# Mutating a minibinder against an S4 domain protein

A phenylalanine, set just after a proline in a loop, offered a large aromatic surface at the binding site of the target, an RNA-binding S4 domain-containing protein. Facing it was a helical minibinder of 89 residues.

Target sequence: MEQQVRIDKFLWSIRVYKTRTEAADACRSGKVSVNGAEAKASRDVKAGDTVSVRKGSVHFQYRVIVPIGNRVGAKLVPEFAEDITPQEELDKLNAPFETVYIRRDRGTGRPTKKERRDLDRLMDELL

Starting binder: QVSREDLIMLFGHFINFAFAVFQEDREQIKYQYDLMYRYAERKGIEFDFLDDFDLDNIDLKEVKKAIREIKNNKEEKELLKEAWKRYRQ

Predicted starting complex, target first:
């Protein structure tokens, strides 16, 4: 017998989304994929599946360990889902101290002389 | 439990957000706010500033005012100073 659960219920259960409705909305908006394919909210997931979730600017990835359908506490989540998010995505959250103000369409680059002066002026005002 | 290091990292995100606001770059404001929000959420940090934002209807005057008020809180100002020091390294 293979245990399966709807992806929207699973994502809510492992605390990726705060509510079941929010998870379903994410699926409808094309933010959720299972094994590389965009998933409807009713798509079933099972152990071993890879789930990708775009939350704003960050692309999270999880491997299903146990496809639970009930919301668990945050400390228990690793028993049911493995966070396999690529390090480059995690770096967006964990490496804020780059000096580069980057427009997304320009990629990485050094700030202009004006941008550096504006940043220095701002920080002089706030400190 | 939230460590001082976690708070300094949050304030690194705050610098990026504040800069986007003062550049009036609305797309970058949304991006940087999202990163700041996601970081705070993952670390379990409550940051009152994060609870009040309507990203679909950004009032730049109000946001700039709220950012400037951070200097009125001694602890937050010290965290911002530490984050700025790291930002320049």
């Amino acid at each position: 017998m293979e245990q399966q659960v709807r992806i929207d219920k699973f994502l809510w259960s492992i605390r990726v989304y705060k509510t079941r409705t929010e998870a379903a909305d994410a699926c409808r908006s094309g933010k959720v994929s299972v094994n590389g394919a965009e998933a409807k909210a009713s798509r079933d997931v099972k152990a071993g599946d890879t789930v990708s979730v775009r939350k704003g600017s960050v692309h999270f990835q999880y491997r299903v360990i146990v496809p639970i359908g009930n919301r668990v506490g945050a400390k228990l989540v690793p028993e049911f889902a493995e966070d396999i998010t690529p390090q480059e995505e995690l770096d967006k959250l964990n490496a804020p101290f780059e000096t580069v103000y980057i427009r997304r369409d320009r990629g990485t680059g050094r700030p202009t002389k004006k941008e550096r002066r504006d940043l220095d002026r701002l920080m002089d005002e706030l400190l | 439990q939230v460590s001082r290091e976690d708070l300094i990292m949050l304030f690194g995100h705050f610098i990026n957000f504040a800069f986007a606001v003062f550049q009036e770059d609305r797309e970058q404001i949304k991006y940087q706010y999202d990163l700041m929000y996601r970081y705070a959420e993952r670390k379990g940090i409550e940051f009152d500033f994060l609870d009040d934002f309507d990203l679909d209807n950004i009032d730049l005057k109000e946001v700039k005012k709220a950012i400037r008020e951070i200097k009125n809180n001694k602890e937050e100002k010290e965290l911002l100073k530490e984050a700025w020091k790291r930002y320049r390294q």

All structures and outcomes here were computed, and none was checked by experiment. Each trial mutated the best design so far, called the incumbent, and was judged against it.

## Trial 1: K71I

Binder K71, in helix 4, rested against target L126. Changing it to isoleucine left the prediction essentially level, and the starting design remained the incumbent. I71 found no lasting partner, suggesting that the lysine's contact had contributed little.

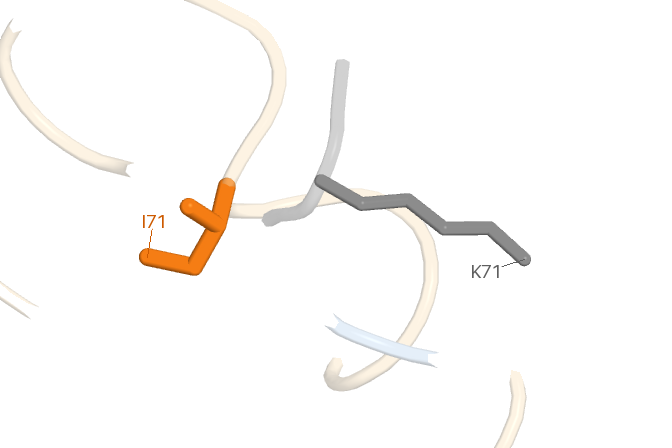
K71I, with the old binder overlaid on the new pose, has no target residue near enough to draw; close-ups show old side chains in gray, new ones in orange and target residues in blue. The close-ups each come from a single predicted structure, whose polar contacts are dashed; some don't hold up in repeat predictions, and the text doesn't count them.

## Trial 2: R38M

In helix 2, binder R38 lay against target K55. Methionine brought a large predicted gain and was carried forward. M38 kept that contact and also reached target V16 and F60. A flexible, uncharged chain probably suited this hydrophobic patch while removing a positive charge from beside the lysine.

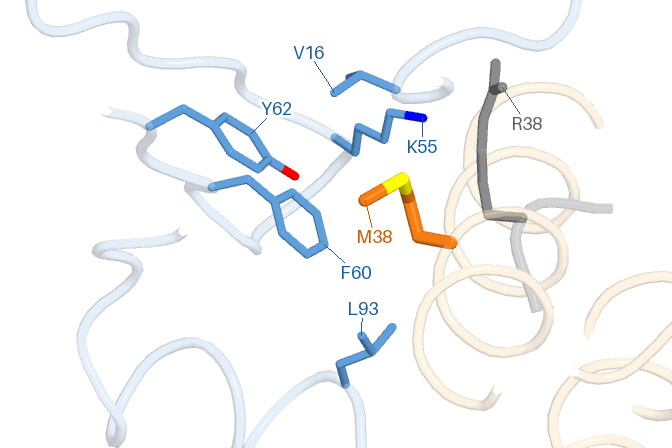
R38M with target V16, K55, F60, Y62 and L93.

## Trial 3: F53V

The binder's loop residue F53 had no stable contact with the target. Valine made no appreciable predicted difference and was dropped. It formed no lasting contact either, which likely explains the tie.

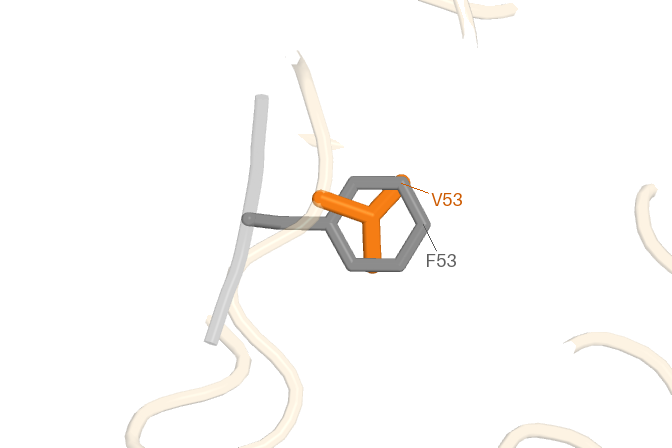
F53V, with no target residue close enough to show.

## Trial 4: G12N, L35F, E41D

Binder G12 grazed target P96 and F97, L35 nestled against target V58 and L93, and E41 formed a salt bridge with target R15. The triple mutant came out far behind in the prediction. Its placement was too uncertain for contacts to be read, so the cause remained unresolved.

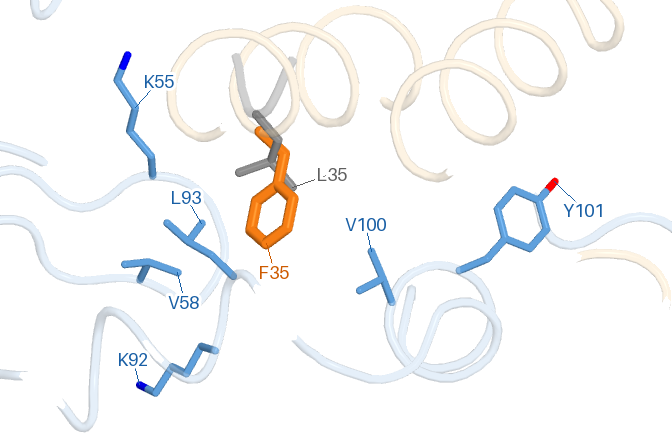
L35F with nearby target residues, including V58 and L93.

## Trial 5: M38H

Histidine replaced binder M38, which touched target V16, K55 and F60. The modelled interaction got much weaker. H38 hydrogen-bonded to K55 and still met F60, but missed V16, as arginine had. Covering the hydrophobic patch apparently mattered more than adding a polar bond.

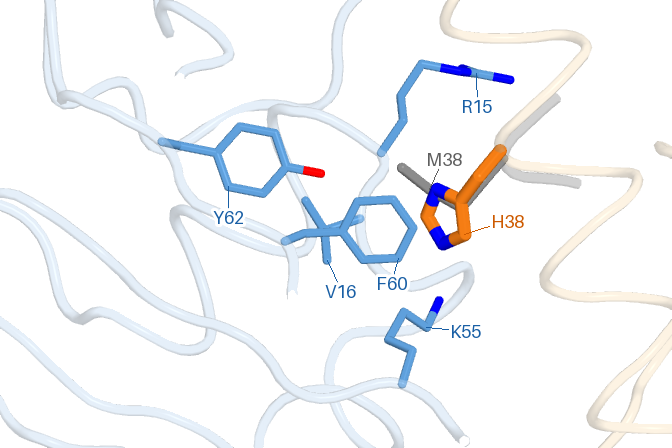
M38H with target R15, V16, K55, F60 and Y62.

## Trial 6: Q23H, D34Y, L35D

Binder Q23 hydrogen-bonded to target D118, D34 leaned on target K55, and L35 covered target V58 and L93. The combined predicted effect was negative. H23 preserved its bond and Y34 touched target K55 and G56, while D35 gave up V58 and hydrogen-bonded to target S57. Putting a charge in leucine's nonpolar setting may have been costly, though that mutation was not tested alone.

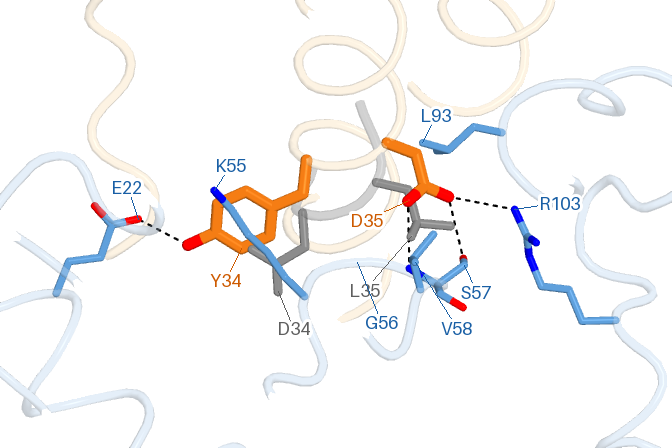
L35D and D34Y amid target residues including K55, G56, S57, V58 and L93.

## Trial 7: D56N

Binder D56, in a loop, sat near the like charge of target D25. The asparagine variant roughly tied in the prediction and was not adopted. N56 only brushed target T21, E22 and D25, so any repulsion it relieved was probably small.

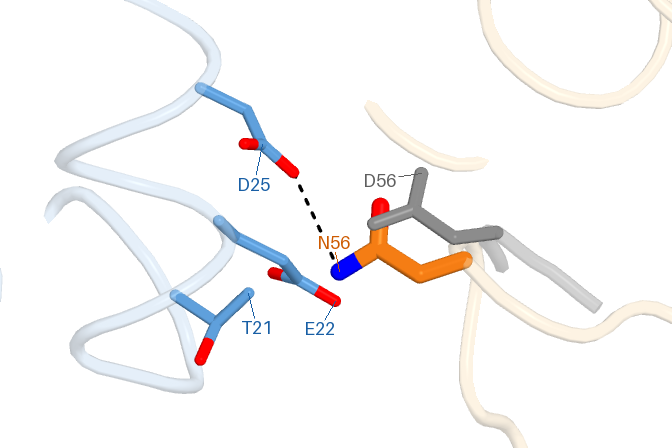
D56N beside target T21, E22 and D25.

## Trial 8: Y37W

Binder Y37, in helix 2, lay against target R15, Y17 and K18, and hydrogen-bonded to target R71 and the R15 backbone. Tryptophan produced a predicted loss. The bigger ring kept the packing and added target V16, but made neither hydrogen bond. Extra surface seemingly could not replace tyrosine's polar contacts.

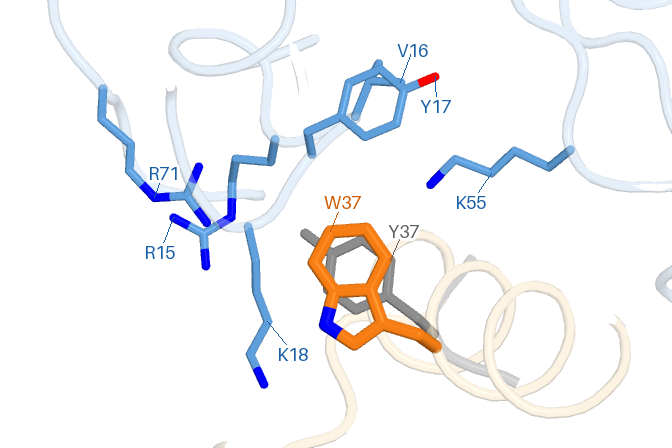
Y37W with target R15, V16, Y17, K18, K55 and R71.

## Trial 9: I15A, Y37F, E41D

Binder I15 touched target M123, Y37 bonded to target R15 and R71, and E41 paired with R15's charge. Together, the mutations gave a large predicted loss. A15 scarcely reached M123, F37 held no stable contact, and the shorter D41 lost the salt bridge. Each trimmed side chain could have contributed, but their shares could not be separated.

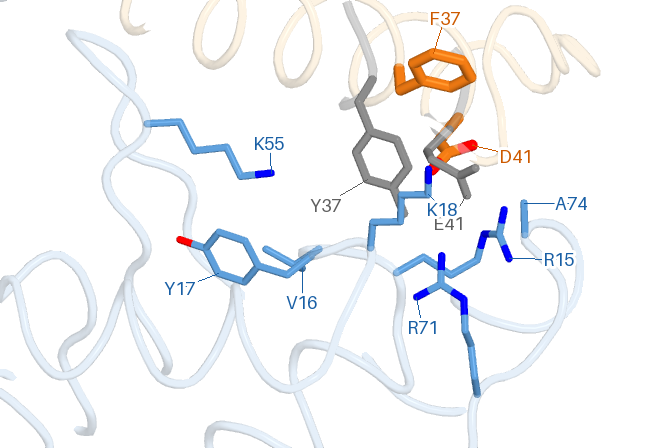
Y37F and E41D with target residues including R15, Y17, K18, R71 and A74.

## Trial 10: I67W

In helix 4, binder I67 met target L126. With tryptophan there, the design came out behind in the prediction. Yet W67 touched target M123, L126 and L127 and bonded to the L126 backbone. Its bulk may have disturbed the fit elsewhere, since contacts vanished between binder F19 and target E115, and between binder Y39 and target N94.

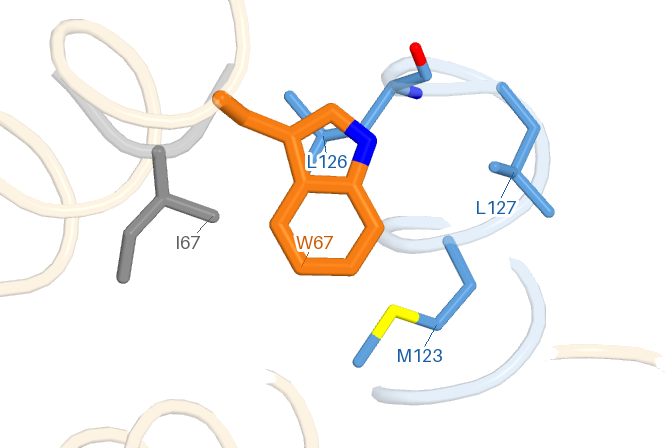
I67W with target M123, L126 and L127, the old binder overlaid on the new pose.

## Trial 11: Y37H

Histidine took the place of binder Y37, the partner of target R15, Y17, K18 and R71. The modelled interaction got weaker. H37 merely skimmed K18, suggesting that the smaller ring could not reach tyrosine's hydrogen-bonding partners.

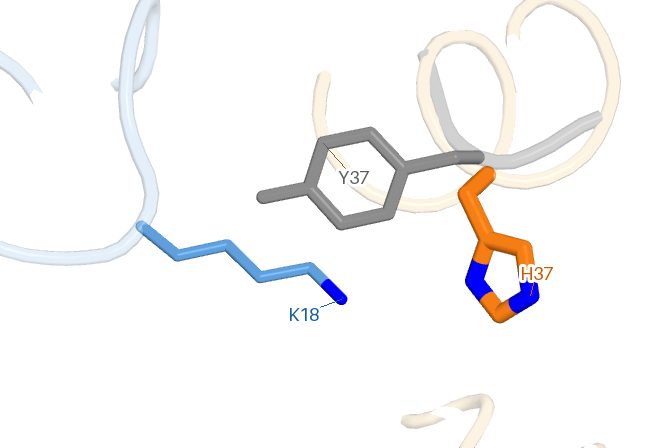
Y37H near target K18, the old binder overlaid on the new pose.

## Trial 12: F19Y, R42E, Y87F

Binder F19 contacted target E115, D118 and L119. Binder R42 paired with target D83 and touched L90, while binder Y87 met target F97 and bonded to the P96 backbone. A predicted loss followed the three mutations. Y19 let go of E115, E42 lost the salt bridge, and F87 lacked the hydrogen bond despite touching target P96, F97 and V100. Charge reversal near D83 was a plausible cause, though not an isolated one.

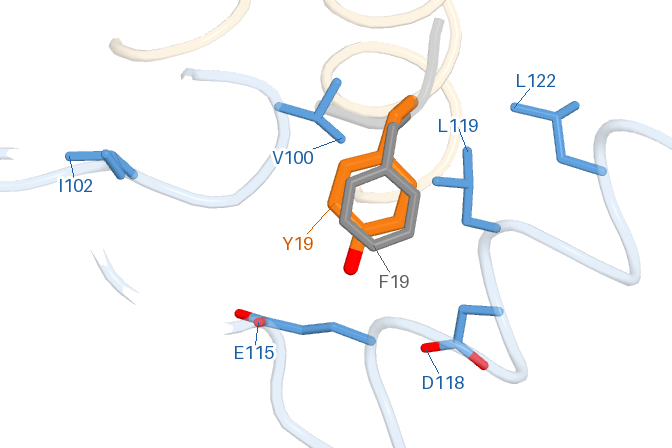
F19Y with target residues including E115, D118, L119 and L122.

## Trial 13: Q23M, Q32A, Y33F

Binder Q23 bonded to target D118, Q32 had no regular partner, and Y33 grazed target K18 and E22. The predicted effect was about neutral, so the incumbent stayed. M23 only brushed D118, A32 remained unengaged, and F33 skimmed K18. The bond to D118 thus appeared dispensable, unless other changes offset its loss.

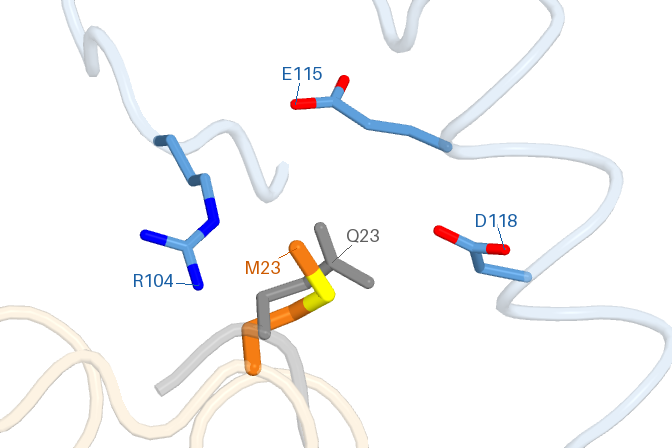
Q23M with target R104, E115 and D118.

## Trial 14: A18F, Y37Q, R86M

Binder A18 lightly touched target L122, Y37 held its bonds to target R15 and R71, and R86 lay along target F97. This combination fell far behind in the prediction. The binder shifted, with F18 meeting target L119, L122, M123 and L126. M86 stayed on F97, while Q37 hardly reached target K18. Losing tyrosine probably hurt again, although the bulky F18 might also have displaced the binder.

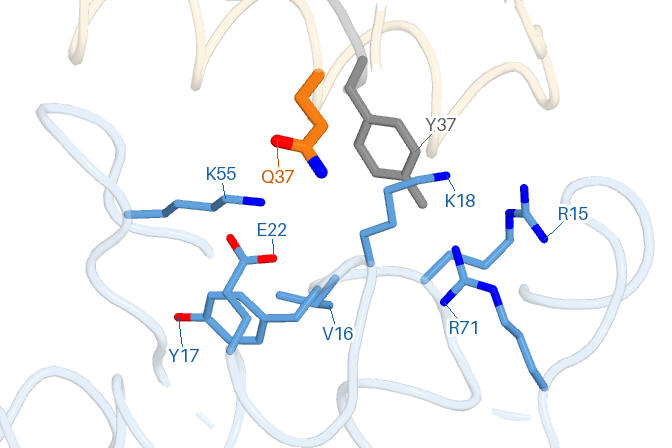
Y37Q with target residues including R15, Y17, K18 and R71.

## Trial 15: Q32K

Binder Q32, in helix 2, made no persistent contact with the target. The lysine variant came out ahead in the prediction and became the incumbent, carrying R38M and Q32K. K32 only grazed target T99 and V100, too little to explain the gain. A new salt bridge between binder D25 and target R103 hinted at an indirect effect.

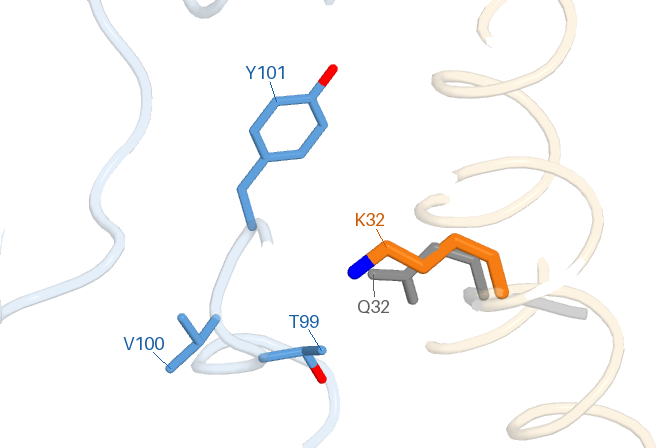
Q32K beside target T99, V100 and Y101.

## Trial 16: F19Q, Q23M, L55I

Binder F19 rested on target E115, D118 and L119, Q23 bonded to D118, and binder L55 brushed target E22. The modelled interaction got stronger, and all three mutations were kept. Q19 retained only L119, M23 settled against target R104 and E115, and I55 made fuller contact with E22. Binder K30 also gained a salt bridge to E22, although the bridge to target R103 disappeared. Q23M had earlier belonged to a neutral set, so the mutations may have cooperated; none could be credited alone.

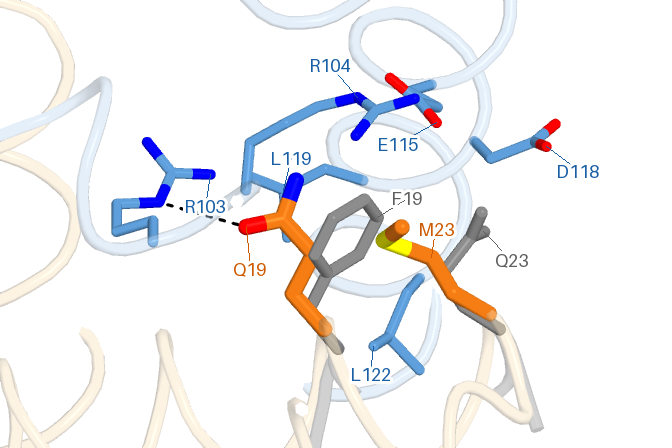
F19Q and Q23M with target R103, R104, E115, D118, L119 and L122.

## What this target wants from a binder

The best design combined F19Q, Q23M, Q32K, R38M and L55I, and finished far ahead of the start in the prediction, with a confidently modelled interface.

Final binder: QVSREDLIMLFGHFINFAQAVFMEDREQIKYKYDLMYMYAERKGIEFDFLDDFDIDNIDLKEVKKAIREIKNNKEEKELLKEAWKRYRQ

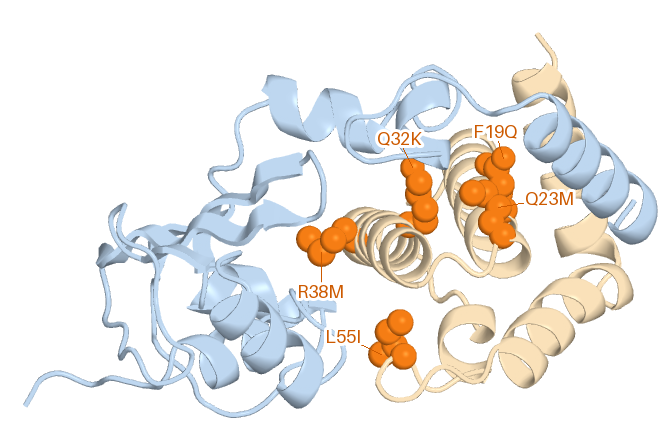
The final complex, with the target in pale blue, the binder in pale orange and side chains changed from the start as orange spheres.

The predictions spoke most clearly about binder helix 2. At position 38 they favored flexible, nonpolar methionine against target V16, K55 and F60. At position 37 they favored tyrosine, which combined ring packing with hydrogen bonds to target R71 and the R15 backbone. Grouped mutations gave weaker support for keeping a hydrophobe at 35, glutamate at 41 opposite target R15, and arginine at 42 opposite target D83. Binder K32 and the set of Q19, M23 and I55 were also favored, for less certain reasons.

Elsewhere, binder M9, H13, N16, A83, R86 and Y87 surrounded target P96 and F97. Binder I15, F22, L80 and W84 offered nonpolar side chains to the target's C-terminal leucines and M123. None was mutated alone, so their roles rested mainly on modelled contacts.

The predictions disfavored arginine or histidine at 38, every tested replacement for Y37, and tryptophan at 67. Overall, they favored covering the hydrophobic patch while preserving the neighboring hydrogen bonds, over simply adding larger rings.